# A minibinder against the strand and helices of General secretion pathway protein E

An arginine stands out on this face of General secretion pathway protein E from Betaproteobacteria, a positive charge at the rim of a largely hydrophobic patch of helix and strand. The binder is a 68-residue minibinder. Every structure and binding effect described here comes from computation, with none measured in the laboratory.

Target sequence: MLATLHTNDAASAVTRLTDMGVEPYLLASSLLGVLAQRLVRQLCPACKAPREEEGRTLYHPVGCEKCGHSGYTGRRGVYELLVVDDAIRTQIHDNAPDSEILRAGRANGMRTLRDDAERWLAAGNTSPEEVMRVTGGH

Starting binder: QDDEEEFKEIIEFVEENLELPKVVVPVYEEIKDGKIYRVYRFGNILIVVEYDPEEEYPIIYFWRREEQ

Folding the sequences together gives this model.
Amino acid sequence: MLATLHTNDAASAVTRLTDMGVEPYLLASSLLGVLAQRLVRQLCPACKAPREEEGRTLYHPVGCEKCGHSGYTGRRGVYELLVVDDAIRTQIHDNAPDSEILRAGRANGMRTLRDDAERWLAAGNTSPEEVMRVTGGH
Amino acid sequence: QDDEEEFKEIIEFVEENLELPKVVVPVYEEIKDGKIYRVYRFGNILIVVEYDPEEEYPIIYFWRREEQ
């Protein structure tokens, strides 16, 4: 159970490479980026229902004949891309912990999976329920 | 430079198709420490997909391809 609560993200993947024996200088010189991906179900366009929440309109699943009563048809990707820039490269070279790598990435504009999911929520293409399911709300 | 543009193209392709480009064929596969690694070549970039049986989704690494 506890392992299923652990988020496998882009920053922790970098430190796992050093744990696997990849030399920090090699990572710093050769790693260009790390991508974490999740899939959220796309709301059925025929039956999705709007609801006013938190000062905005969000959409929720209902279920109809066209979606087999699930409320969803298809899937959309949400992404977290860590780009190895000069700041990240320095931290990798210095064998920084993943918390420092994450902080540096976010300071330079990295979007978390949750941040990226907002584009699909705002467009009404997925539901808050789906975003919580794949990101845990983070 | 061109590495950043290749990243954007790959990310856009994955986002639109929910998969790596169809023309990318694995050039190498290895099992290490219980995880499966598949290596793909896409232009100047090596793409390494890490499948961990304890994780629902893979992690994807982008490496600069060396001159050999």

That arginine is the target's Arg16, which forms a salt bridge with binder Glu50. The binder's fourth strand pairs with the target backbone from Ser30 to Leu35, and its first helix lies over target Leu32, Leu35, Tyr79 and Leu81. Each round makes replacements in the baseline, the best binder so far.

## The pairing strand and the loop before it

Round 1 combines Y57M in the loop with F62H in the fourth strand, and computed binding goes down sharply. In the baseline, binder Tyr57 rests against target Arg38 and Leu39, while binder Phe62 covers target Gly33 and Leu35. The variant cannot be placed with confidence, so its contacts are unknown. Histidine may be too polar for the Phe62 site, but either replacement could be responsible.

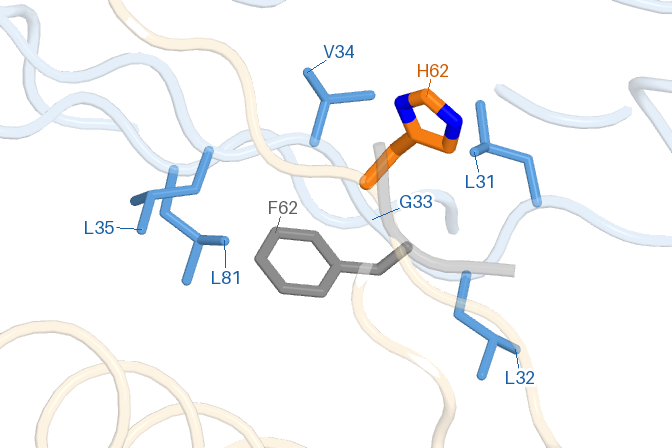
F62H is shown near target Leu32, Gly33 and Leu35, with the old side chain gray, the new one orange and target residues blue. Dashes in these pictures mark polar contacts in a single prediction; some don't hold up in repeat predictions, and the text doesn't count them.

Round 2 exchanges neighboring aromatics through Y61F and F62Y, and the variant ranks far lower. Binder Phe61 occupies the same pocket as the tyrosine, lined by target Ala13, Leu17, Leu31 and Val34. Binder Tyr62 keeps the strand pairing but leans on target Leu32 in place of Leu35. Its added hydroxyl may suit this nonpolar surface poorly, although the hydroxyl removed at position 61 could matter too.

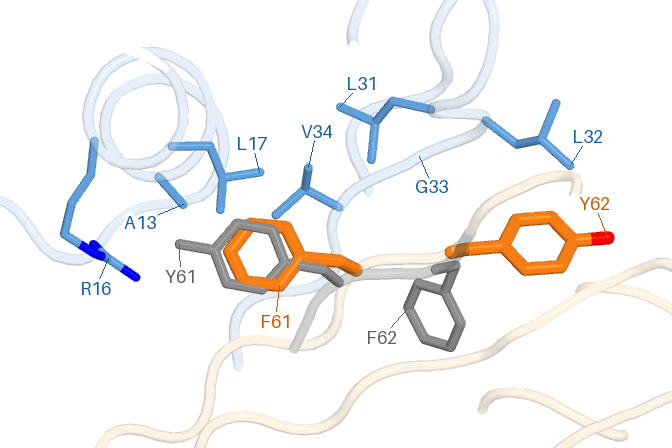
Y61F and F62Y appear with target Ala13, Leu17 and Leu31 through Val34.

In round 3, E55I with R64E is computed to be unfavorable. Binder Ile55 touches target Asn8, as the glutamate does. Binder Glu64 retains the backbone hydrogen bond to target Ser30 but stops packing against it, and binder Phe7 leaves target Leu32. Reversing the charge removes a possible repulsion with target Arg89, yet any such relief appears to be outweighed.

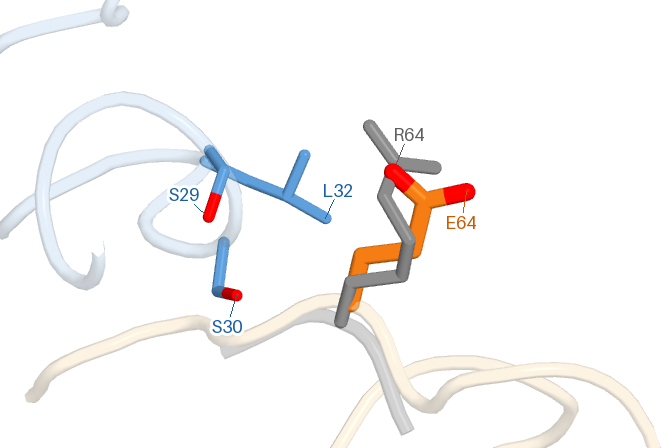
R64E is drawn beside target Ser29, Ser30 and Leu32.

Round 4 introduces F7L in the helix and Y57D in the loop, and computed binding goes up. Binder Leu7 maintains the contact with target Leu32. Binder Asp57 gives up target Leu39, stays against Arg38 and hydrogen-bonds to Asn8. Nearby, binder Glu56 gains a salt bridge with target Arg75, and binder Pro58 a backbone hydrogen bond with target Gln37. A small acidic residue plausibly suits this polar, positively charged end of the site, though its effect is not isolated. Both replacements enter the baseline.

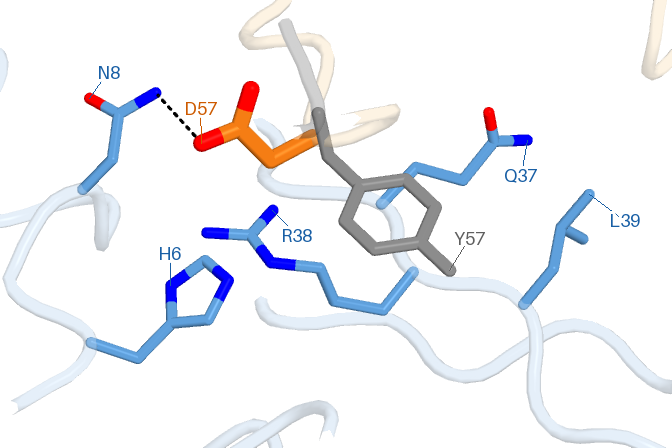
Y57D is shown among target Asn8, Gln37, Arg38 and Leu39.

## The helix and strand around target Leu35

Round 5 pairs E15I with F62M, which proves strongly unfavorable in the computation. Binder Ile15, in the helix, still meets target Tyr79. Binder Met62 preserves the backbone pairing and the contact with target Gly33, but touches Val34 instead of Leu35. Because glycine has no side chain, a broad ring may cover that spot better than a flexible methionine does.

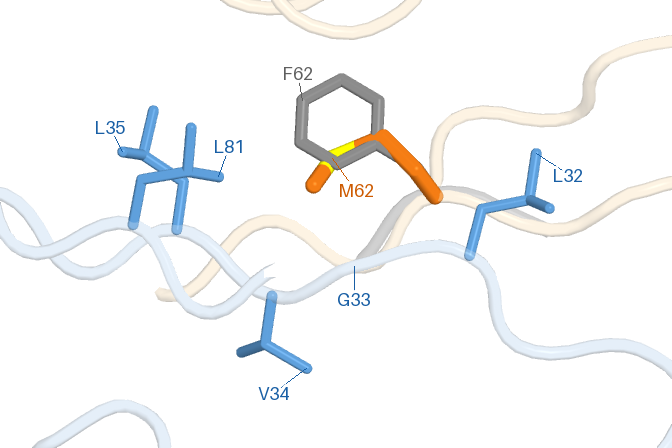
F62M appears alongside target Gly33, Val34, Leu35 and Leu81.

With E15Q and I60V, round 6 ranks lower than the baseline. Binder Gln15 stays against target Tyr79 and makes a hydrogen bond with it involving the backbone. Binder Val60, one carbon smaller than isoleucine, remains paired with target Leu35 but loses its packing there, and binder Leu7 parts from target Leu32. Thinner hydrophobic contact is a possible cause.

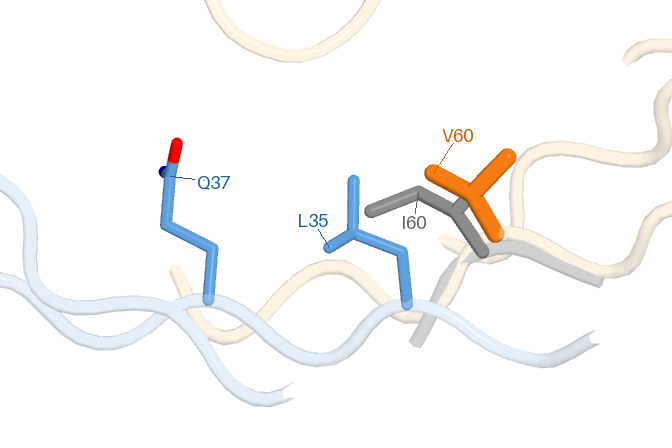
I60V is drawn with target Leu35 and Gln37.

Round 7 tries Y61W and F62Y, and computed binding goes down by a large margin. The pose shifts, sliding the strand along by one residue. Binder Trp61 leaves the pocket to pair with target Leu35 and hydrogen-bond to Gln37. Binder Tyr62 takes its place among target Ala13, Leu17, Leu31 and Val34. Tryptophan may be too bulky for the pocket, and the move also separates binder Glu15 from target Tyr79.

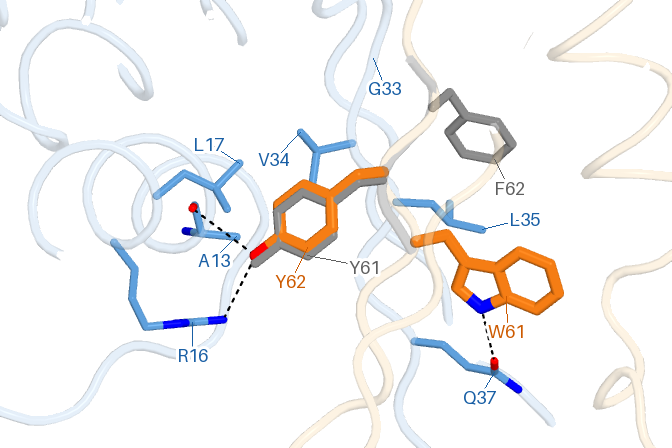
Y61W and F62Y are shown with target Ala13, Leu17, Val34, Leu35 and Gln37.

In round 8, the combination of V14T and I60V ranks much lower. Binder Val14 reaches from the helix to target Leu35, whereas the similarly sized but polar threonine makes no lasting contact. Binder Val60 again keeps only its backbone bond to that leucine. Both replacements withdraw packing from the same residue, suggesting that covering target Leu35 matters.

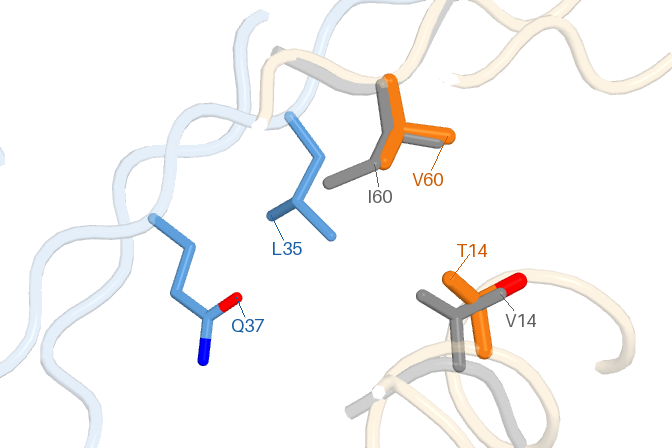
V14T and I60V appear near target Leu35 and Gln37.

## The surface around target Gly33

Round 9 places F62Q and R64M in the fourth strand, and the pair is computed to be unfavorable. The binder settles differently, with its Gln62 in the pocket by target Ala13, Leu17 and Val34, hydrogen-bonded to the Ala13 backbone. Binder Met64 lies against target Leu27, Ser30 and Leu31 but lacks the arginine's hydrogen bonds to Ser29 and Ser30. Those losses, or a polar amide in a greasy pocket, could account for the drop.

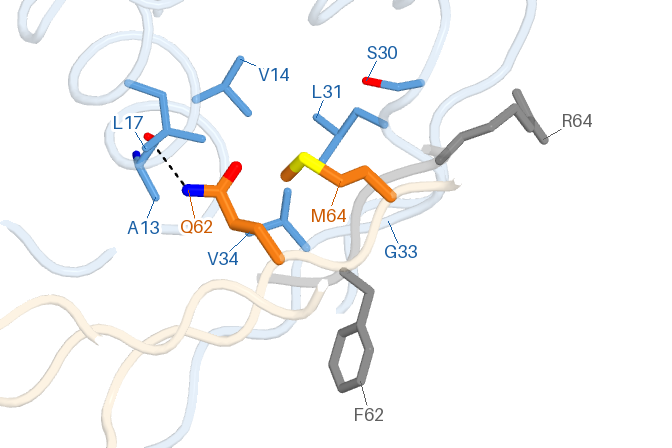
F62Q and R64M are drawn with target Ala13, Leu17, Ser30 and Val34, with the old binder laid onto the new pose.

Round 10 joins K35D in the second strand to F62Y, and computed binding goes down steeply. Binder Lys35 sits near the like charge of target Arg16, so an aspartate looks reasonable on charge alone. However, no reliable pose emerges, leaving no contacts to explain the result or to separate the charge reversal from the tyrosine.

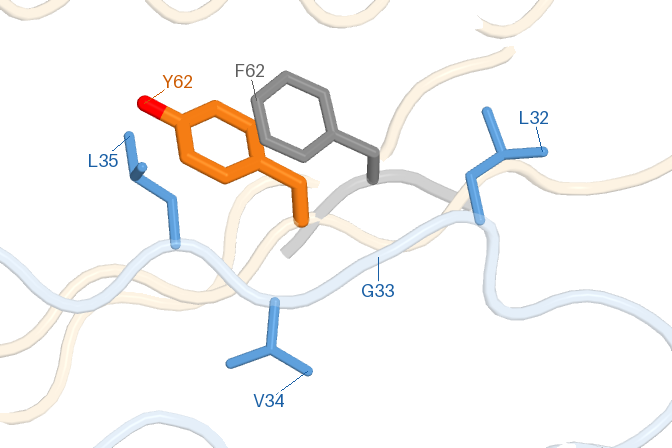
F62Y is shown beside target Leu32, Gly33, Val34 and Leu35.

L7G and F62L make up round 11, which ranks far below the baseline. Binder Gly7 has no side chain to offer target Leu32 and only grazes Leu81. Binder Leu62 stays paired and covers target Gly33 but no longer reaches Leu35. A new salt bridge from binder Glu15 to target Arg119 does not rescue the variant. Lost packing is a likely cost, and glycine may also loosen the helix.

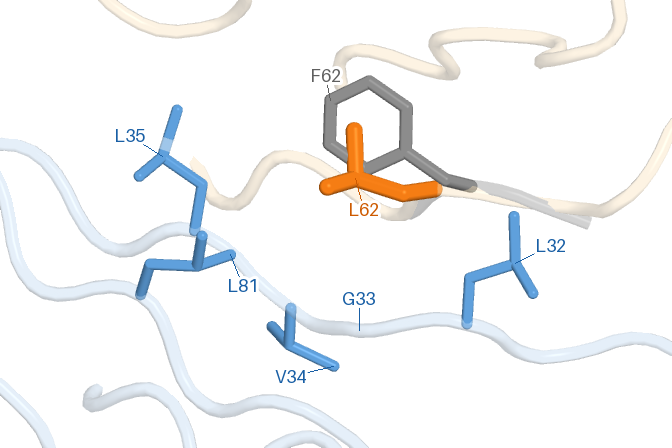
F62L appears with target Leu32, Gly33, Leu35 and Leu81.

## The polar rim at target Asn8, Arg16 and Arg75

Round 12 brings I59Y and F62Y into the fourth strand, and they are computed to be strongly unfavorable. Binder Ile59 touches target Asn8 and Ala36. Tyrosine extends that reach to target Asp9, Ala13 and Arg16, with hydrogen bonds to Asn8 and the Asp9 backbone. Binder Tyr62 retains target Leu35 this time but loses its backbone bond to Leu32. The extra contacts may count for less than undisturbed strand pairing.

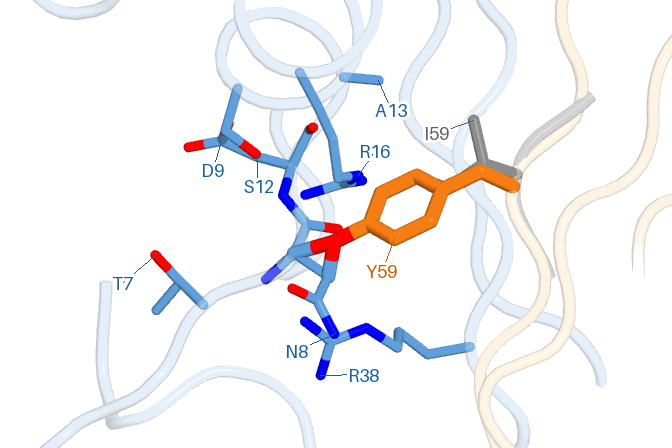
I59Y is drawn among target Asn8, Asp9, Ala13 and Arg16.

Round 13 alters two acidic residues through E50D and E56T, and computed binding goes down markedly. Binder Asp50, in the third strand, keeps its charge but loses the salt bridge to target Arg16. Binder Thr56, in the loop, loses the bridge to target Arg75 and merely brushes Gln37. Engaging these arginines seems to take sufficient reach as well as negative charge.

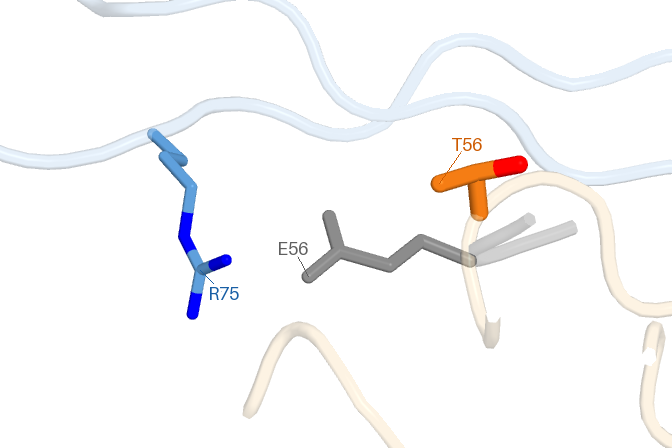
E56T is shown with target Arg75.

In round 14, a variant carrying I59F and I60V ranks far lower. Binder Phe59 keeps target Asn8 and Ala36 and adds Ala13, while binder Val60 here retains its packing against target Leu35. Binder Asp57 loses its backbone hydrogen bond with target Asn8. A ring at position 59 might disturb the adjacent loop, but the contacts do not readily explain so large a drop.

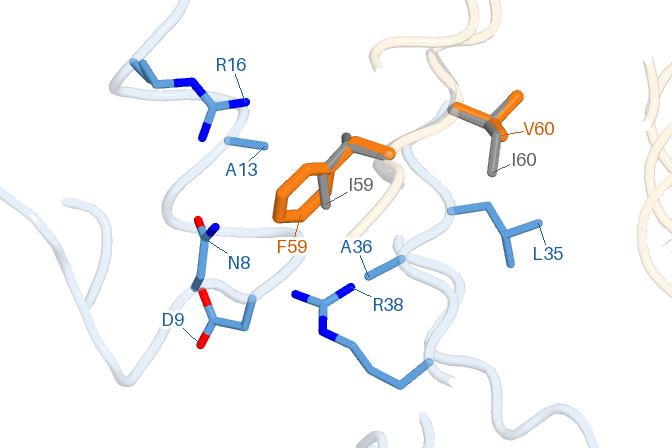
I59F and I60V appear beside target Asn8, Ala13, Leu35 and Ala36.

## The target helices and adjoining strand

Round 15 combines L18I, just past the binder helix, with W63F in the fourth strand, and the variant ranks higher. Binder Ile18 keeps target Leu39 and trades Tyr79 for Arg75. Binder Phe63 still nestles against target Leu27, Ser30 and Leu31, though it lets go of Leu17. Target Ala13 gains a contact from binder Ile59 and a hydrogen bond to its backbone from binder Tyr61. The smaller ring may let the strand seat more closely, but neither replacement is tested alone. Both are carried forward.

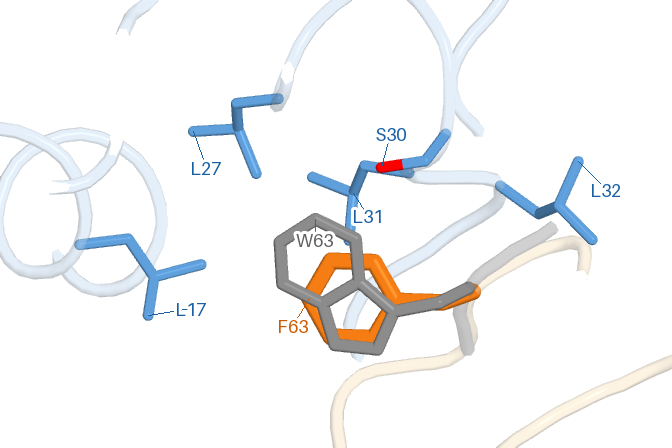
W63F is drawn with target Leu17, Leu27, Ser30 and Leu31.

Round 16 makes K32V in the first strand and I60T in the fourth, and computed binding goes up. Binder Lys32 has no stable partner, whereas valine finds the hydrophobic side chain of target Met20. The pose shifts, and binder Thr60 leaves target Leu35 to hydrogen-bond with Arg16.

The strand has slid by one residue. Binder Tyr61 now pairs with target Leu35, binder Phe62 enters the pocket, and binder Phe63 covers target Gly33 and Leu35. Round 7 ranks far lower with a similar slide, so the shift alone is unlikely to explain the gain. Having phenylalanine at both hydrophobic sites may help, as may the new contacts. Both replacements are kept.

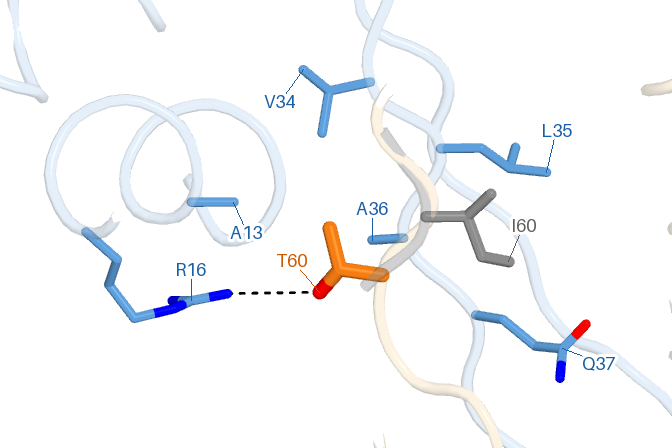
I60T is shown with target Arg16, Leu35, Ala36 and Gln37.

## The interface as a whole

The best design is that of round 16, carrying F7L, L18I, K32V, Y57D, I60T and W63F. It ranks far higher than the starting binder.

Final binder: QDDEEELKEIIEFVEENIELPKVVVPVYEEIVDGKIYRVYRFGNILIVVEYDPEEEDPITYFFRREEQ

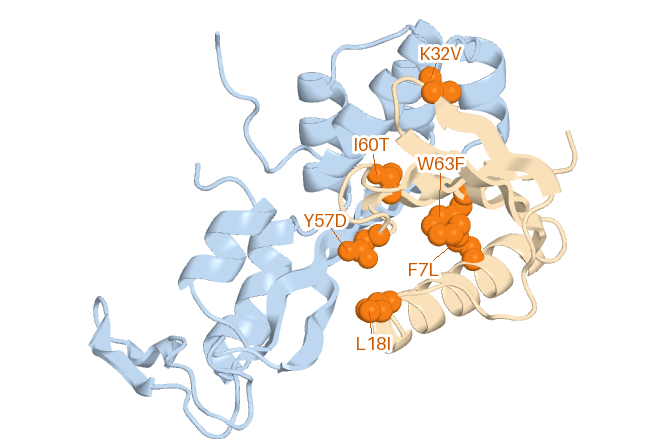
The whole final complex is shown with the target pale blue, the binder pale orange and side chains that differ from the start as orange spheres.

The predictions favor a binder strand that pairs with the target backbone from Ser30 to Gln37, here through binder Ile59, Tyr61, Phe63 and Arg65. They favor one aromatic ring in the pocket of target Ala13, Leu17 and Val34, and a phenylalanine over target Gly33 and Leu35. Binder Phe62 and Phe63 fill these roles in the final pose, as Tyr61 and Phe62 do at the start.

Around the strand, the favored design offers aliphatic side chains: binder Leu7 to target Leu32, Ile11 to Leu81, Val14 to Leu35, Ile18 to Leu39 and Val32 to Met20. It also gives the arginines polar partners, with binder Glu50 and Thr60 at target Arg16 and binder Asp57 at target Arg75.

The predictions disfavor uncovering target Leu35, breaking the salt bridges, and placing a ring at binder position 59 or valine at 60. Every variant that replaces binder Phe62 or Arg64 also ranks lower, even with a substitute as close as tyrosine for phenylalanine. Because all replacements come in pairs, each preference at a single position remains an inference.